Reading the interface of a minibinder against a bacterial thioredoxin family protein

The starting design is an 85-residue, three-helix minibinder, modelled against a loop and the neighbouring helix and strand of a bacterial thioredoxin family protein. All structures and outcomes here come from computation, not measurement.

Target: MPAIIKIGKTAVGLFGLEAAVSKLKSLPESDTMPPAEAARKLLDIIGKKNYIPASARDLYLEALAGVWMEKHAPAGRERKRHLEIRILGPGCESCNRLEKTILSILDQKNIAADIHHVKDLDSIWRYEVFHTPALVINDEVLFAGRIPSRVKLENWIVELAEECSMPDHN

Starting binder: RNFSPEEREILREVALRSAIEYFEEAKKGGFYGPDFSPKAERERFIRLLQKRARAAGVDISYDEARDLMREALRIILALQAADNQ

Predicted structure:
């Protein structure tokens, strides 16, 4: 029975995927293997039993890296468990307007988040942004300088909140 | 990783000049656009610093250039804050 895996937008059946993962996990270096390397090795193994178009190779590697990370997460690796929002800026009008917009979105969508407005310049540069206001959610810089539309901000917040609420494999 | 005092001065000058140039170009609106990406901007700046340091006689790694970028960012953000007053 093939494993059903999403490659880009398409669901495909991959013969021998479970066996390939098990084989790779049995290697002594599996605990330190980068996900990209694991993905390449998995692709080589399953390529003997599956047709993999050259044009889709990168999509397959991305999906296989995800499978490896799901099945072989190292101890102590953390997923974000709640939405942590940081607004970077010295308290200018646009920074305050951005904060108000985000609070409105969180309230309207009933999303719990920790919000911090980082105003200290020595703290701001550590996020490696070249412009303010900037928005950081769960340690990812989403924009710097030009504030996106409310719709785009809302879509980002909702998507990231859903990722935080996804259960770990308990 | 350990730079001589002379090498550190060269790198500080590279960071300062690059920060001022970036600030002046940003004021002209040269870096804004609908496809602007913070990650891409960071990468270009790191590579620029690496190239300029090498041209000034100090070969630095990617990670060392990223640390230098952080010094340049302190300058850029301070200039932006001062200009807004």
């Amino acid at each position: 029975m093939p494993a059903i895996i999403k490659i880009g937008k398409t669901a495909v059946g991959l013969f021998g995927l479970e066996a390939a993962v098990s084989k790779l996990k049995s290697l002594p270096e599996s605990d330190t293997m980068p996900p990209a390397e694991a993905a390449r090795k998995l692709l080589d193994i399953i390529g003997k039993k599956n047709y993999i178009p050259a044009s889709a190779r990168d999509l397959y590697l991305e999906a296989l890296a995800g499978v490896w990370m799901e099945k072989h997460a190292p101890a102590g690796r953390e997923r974000k468990r709640h939405l942590e929002i940081r607004i970077l800026g010295p308290g200018c009008e646009s920074c305050n307007r951005l904060e108000k917009t985000i609070l409105s979105i969180l309230d309207q969508k009933n999303i719990a988040a920790d919000i911090h407005h980082v105003k200290d310049l020595d703290s701001i540069w550590r996020y490696e942004v070249f412009h303010t206001p900037a928005l950081v959610i769960n340690d990812e810089v989403l924009f710097a300088g030009r504030i996106p539309s409310r719709v785009k901000l809302e879509n980002w917040i909702v998507e990231l909140a859903e990722e935080c609420s996804m259960p770990d494999h308990n | 990783r350990n730079f001589s005092p002379e090498e550190r001065e060269i790198l500080r000058e590279v960071a300062l000049r690059s920060a001022i140039e970036y600030f002046e170009e940003a004021k002209k609106g040269g870096f804004y656009g609908p496809d602007f990406s913070p990650k891409a901007e960071r990468e270009r700046f790191i590579r620029l610093l690496q190239k300029r340091a090498r041209a000034a006689g100090v070969d630095i790694s990617y990670d060392e250039a990223r640390d230098l970028m952080r010094e340049a960012l302190r300058i850029i953000l301070a200039l932006q804050a001062a200009d807004n007053q």

Binder residues Tyr22, Glu41, Phe45, Met69, Leu73 and Ile76 surround the target's Phe130. Tyr22 and Tyr32 hydrogen-bond to target His131, while Arg42, Arg66 and Arg70 form salt bridges with target Glu128. Leu77 rests on the target helix at Ile124 and Trp125. Below, residues numbered above 85 are the target's, and the rest are the binder's unless stated. Each variant is compared with the parent sequence, the best design so far, and only improvements carry forward.

M69P+L73E makes the binder bind worse in the prediction. Both original side chains lie against Glu128 and Phe130, and the variant has no reliable pose. Proline probably disrupts helix 3, while glutamate brings a negative charge beside an acid and an aromatic ring.

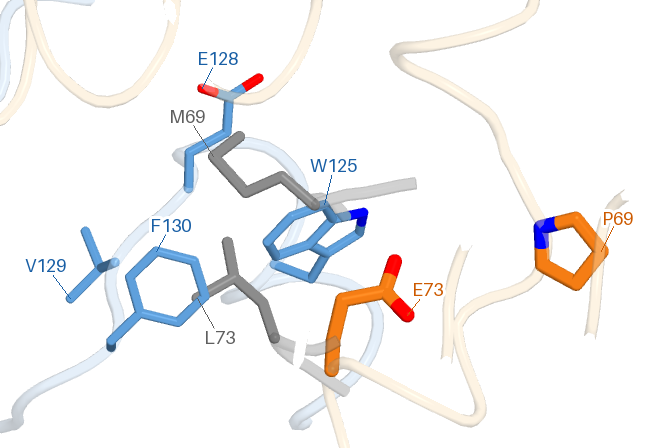
M69P+L73E near target Glu128 and Phe130, with old side chains gray, new ones orange and target residues blue. Dashes in these pictures mark polar contacts in a single prediction; the discussion ignores those that don't recur across predictions.

F45M+L73F seems to hurt predicted binding. Phe45 and Leu73 flank Phe130 from helices 2 and 3, and the variant cannot be placed confidently. Both replacements are hydrophobic, suggesting that shape matters too.

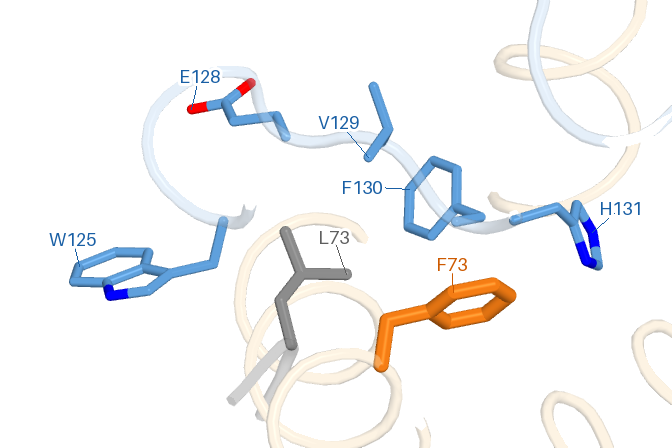
L73F beside target Trp125, Glu128 and Phe130.

L73N+L77D is expected to give a looser binder. The leucines cover Ile124, Trp125, Glu128 and Phe130. No dependable pose emerges, plausibly because small polar groups are poor partners for that largely nonpolar surface.

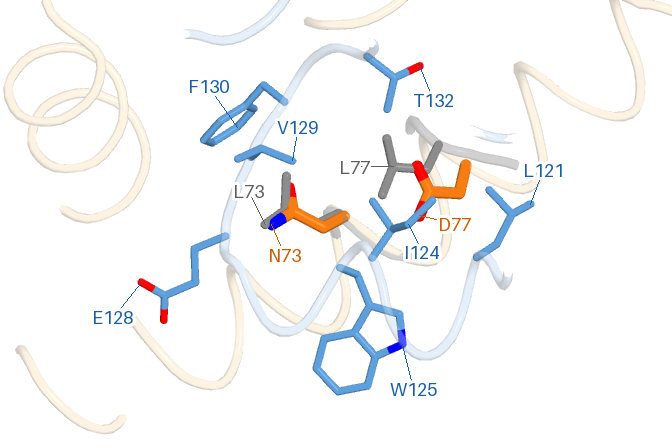
L73N+L77D laid onto the earlier pose, near target Ile124, Trp125 and Phe130.

With Y22H+F36N, the prediction is far better binding, and this becomes the parent sequence. On helix 1, His22 keeps the Phe130 contact but gives up tyrosine's hydrogen bond to His131. Glu41 now hydrogen-bonds to His131, and Phe31 settles against it. Loop residue Phe36 only grazes the target, and Asn36 makes no lasting contact. The smaller ring at 22 may let His131 find better partners, but neither replacement is tested alone.

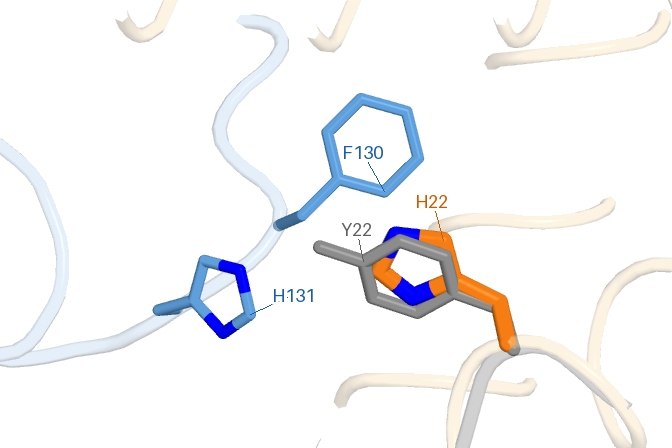
Y22H by target Phe130 and His131, with the old binder laid onto the new pose.

Introducing R70K+R74L leaves predicted affinity about the same, so neither is kept. Both helix 3 positions still touch Trp125. Position 70 loses its salt bridge to Glu128 but also its close approach to the like-charged target Arg40, and those effects may cancel.

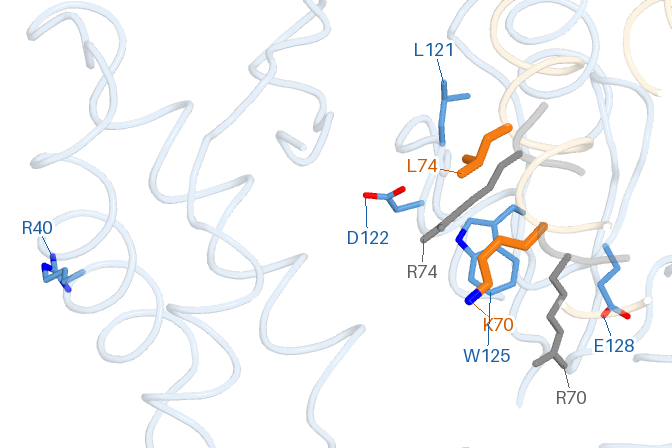
R70K+R74L near target Arg40, Trp125 and Glu128.

Y32F+R70Q+L73I+R74K makes the modelled binding better, and all four carry forward. Phe32 trades a hydrogen bond to His131 for packing, while staying on Gly145 and Arg146. Neutral Gln70 hydrogen-bonds to Glu128 without putting a positive charge near target Arg40. Ile73 adds Trp125 to leucine's contacts, and Lys74 stays on that ring. Closer packing and less repulsion could both contribute.

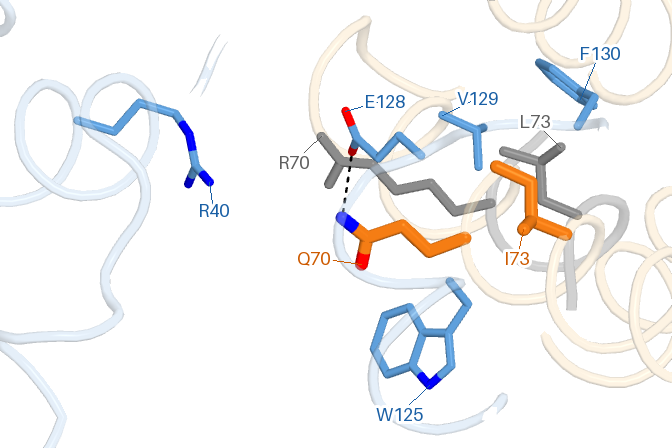
R70Q+L73I among target Arg40, Trp125, Glu128 and Phe130.

H22L+E41L+Q70E+I73V seems to hurt predicted binding badly, leaving no trustworthy pose. Leu41 cannot reproduce glutamate's hydrogen bond to His131, Glu70 would face the acidic Glu128, and the replacements at 22 and 73 reshape the pocket for Phe130. Any of these might be responsible.

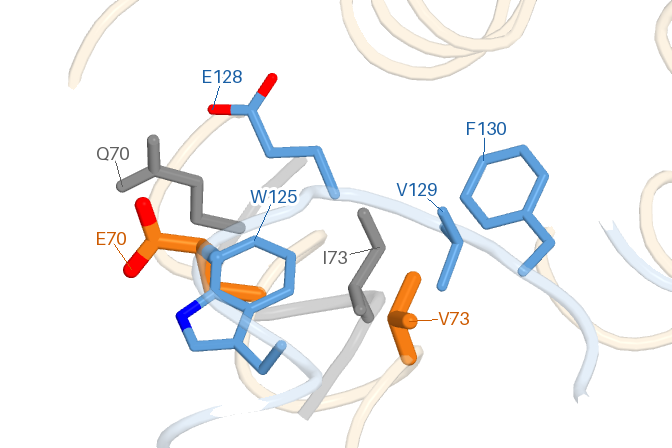
Q70E+I73V near target Trp125, Glu128 and Phe130.

E41A+D63N+R66K+Q70L is expected to give a much looser binder. Ala41 still touches Phe130 but loses His131, as does Phe31. Lys66 scarcely reaches Glu128, where arginine makes a salt bridge, and Leu70 touches it without a hydrogen bond. Asn63 loses aspartate's contact with target Arg40. The missing polar interactions apparently outweigh gains elsewhere, including a hydrogen bond from His22 to His131.

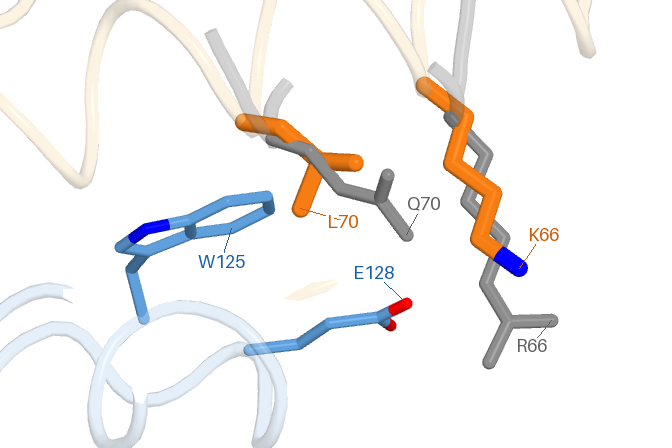
R66K+Q70L beside target Trp125 and Glu128.

For F31N+E41W, the computed result is far worse binding. Asn31 leaves His131, and Trp41 loses the hydrogen bond to it while only brushing Phe130. His22 again bonds to His131, which seems a poor substitute for the Phe31 and Glu41 pair.

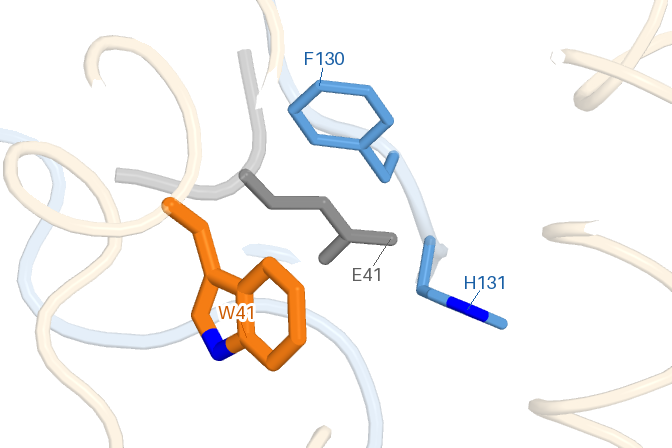
E41W beside target Phe130 and His131.

Introducing A15M+Q80E increases predicted affinity, and both join the parent sequence. Near the end of helix 3, Gln80 hydrogen-bonds to the Phe130 backbone. Glu80 instead lies against His131 and Thr132 and bonds to both the backbone and side chain of Thr132, a good match for a carboxylate. Position 15 has no steady target contact either way, so Glu80 is the likelier cause, though Met15 could help within the binder.

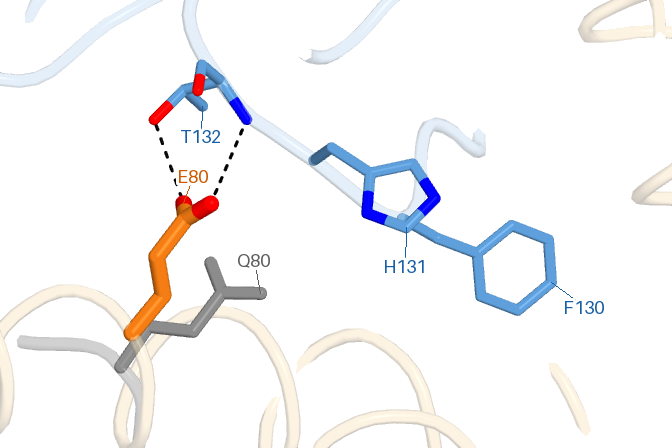
Q80E with target Phe130, His131 and Thr132.

A26Q+L77Y makes predicted binding far worse. Gln26 on helix 1 gains a hydrogen bond to His131. Tyr77 keeps leucine's contacts, reaches Leu121, Phe130 and Thr132, and bonds to the Val129 backbone. However, Phe31 and Glu41 stop packing against His131, and Gln70 comes off Trp125. The larger side chains seem to win their contacts by displacing more useful ones.

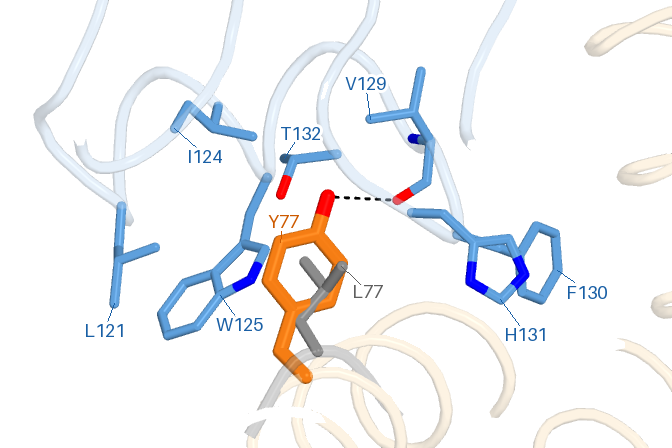
L77Y near target Leu121, Trp125 and Val129, with the old binder laid onto the new pose.

F31I+N36Y looks binding-neutral in the prediction, and the parent sequence stays. Ile31 covers His131 as phenylalanine does, suggesting that this loop position need not be aromatic. Tyr36 only skims His131 and Ala144.

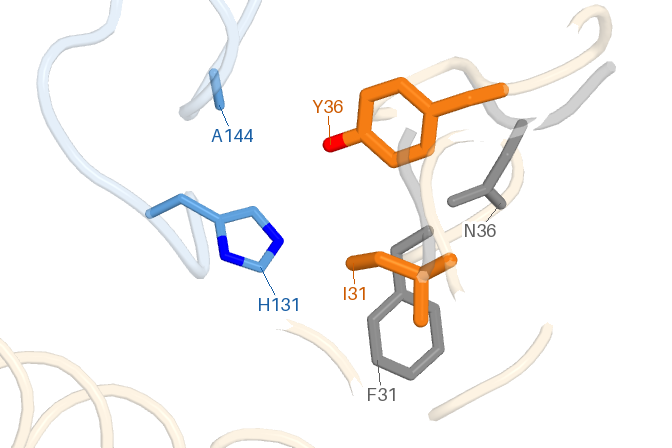
F31I+N36Y by target His131 and Ala144, with the old binder laid onto the new pose.

F32Y+I73R is expected to loosen binding greatly. Tyr32 keeps Arg146 but loses His131 and Gly145. Arg73 adds hydrogen bonds to the backbone of Trp125 and Val129, yet Met69 leaves Glu128, and Phe31 and Glu41 lose their packing on His131. A long, charged side chain beside Phe130 may shift the interface, although its effect is not isolated.

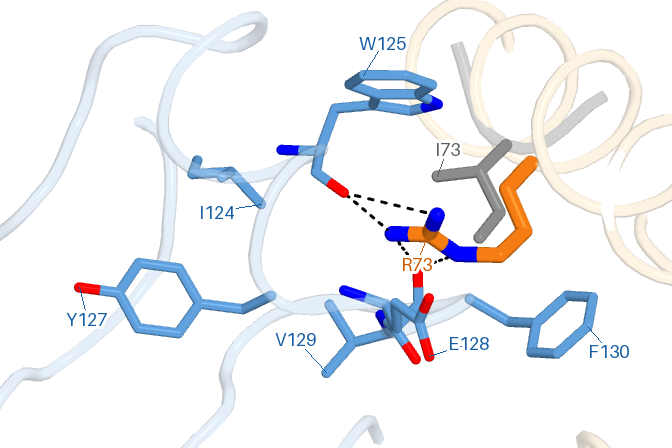
I73R among target Trp125, Glu128, Val129 and Phe130.

With F31Q+K74V, the modelled binding is worse. Val74 still meets Trp125, but Gln31 makes only glancing contact with His131 and Arg146, and Glu41 no longer packs against His131. Since leucine at 74 is tolerated in an earlier variant, losing the hydrophobic side chain at 31 is the likelier problem.

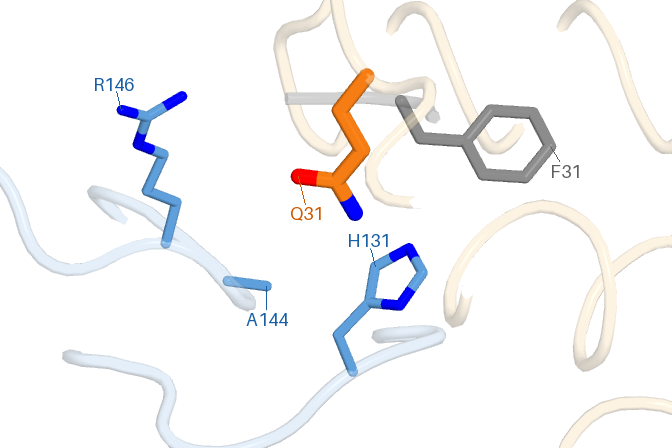
F31Q near target His131 and Arg146, with the old binder laid onto the new pose.

Introducing F31Y+Q70R leaves computed affinity essentially unchanged, and neither is kept. Tyr31 preserves the ring contact with His131. Arg70 stays on Trp125 and turns the hydrogen bond to Glu128 into a salt bridge, with no evident net benefit.

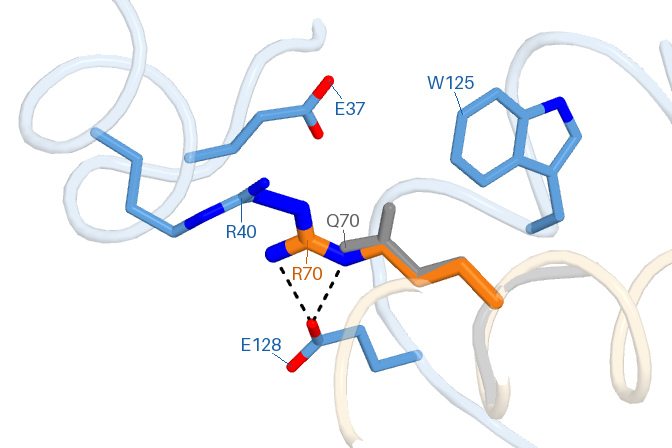
Q70R near target Arg40, Trp125 and Glu128, with the old binder laid onto the new pose.

H22F+E41S+Q70F+A81S makes predicted binding far worse. Phe22 and Ser41 both retain Phe130, but positions 41 and 31 lose His131. Phe70 lies against target Arg40, Trp125 and Glu128 without glutamine's hydrogen bond, while position 81 remains marginal. Losing Glu41 is again a plausible cause, though it is never replaced alone.

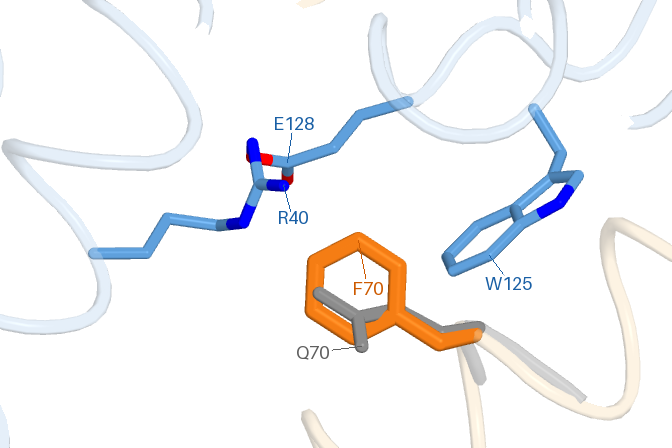
Q70F by target Arg40, Trp125 and Glu128, with the old binder laid onto the new pose.

The best design overall is A15M+Y22H+Y32F+F36N+R70Q+L73I+R74K+Q80E. It has a confidently modelled interface and is predicted to bind far better than the start.

Final binder: RNFSPEEREILREVMLRSAIEHFEEAKKGGFFGPDNSPKAERERFIRLLQKRARAAGVDISYDEARDLMQEAIKIILALEAADNQ

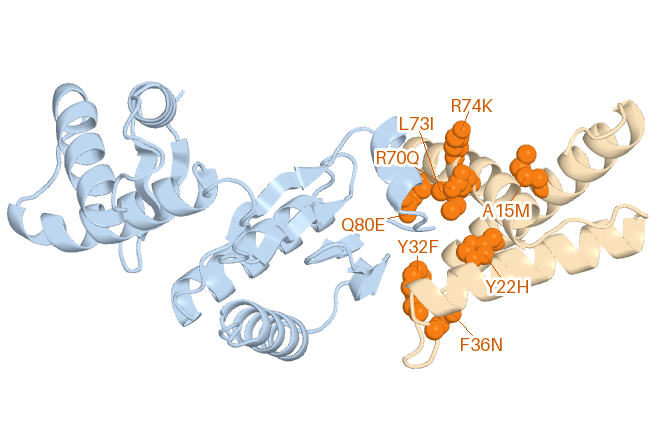
The final complex, with the target pale blue, the binder pale orange and side chains that differ from the start as orange spheres.

For this target, the predictions favor a closely fitted pocket around Phe130, built from His22, Glu41, Phe45, Met69, Ile73 and Ile76, with Leu77 covering Ile124 and Trp125. At His131 they favor a hydrogen bond from Glu41, packing from Phe32, and a hydrophobic or aromatic residue at 31, where Phe, Ile and Tyr all appear to serve. Glu80 suits Thr132, and Arg42 and Arg66 pair with Glu128. Position 70 accommodates Gln, Arg or Lys, and position 74 also looks permissive.

Because the replacements come in groups, the cautions are inferences: avoid proline within helix 3, polar or bulky residues at 73 and 77, amide side chains at 31, and the loss of Glu41. New contacts are unlikely to pay off if they disturb the packing around His131.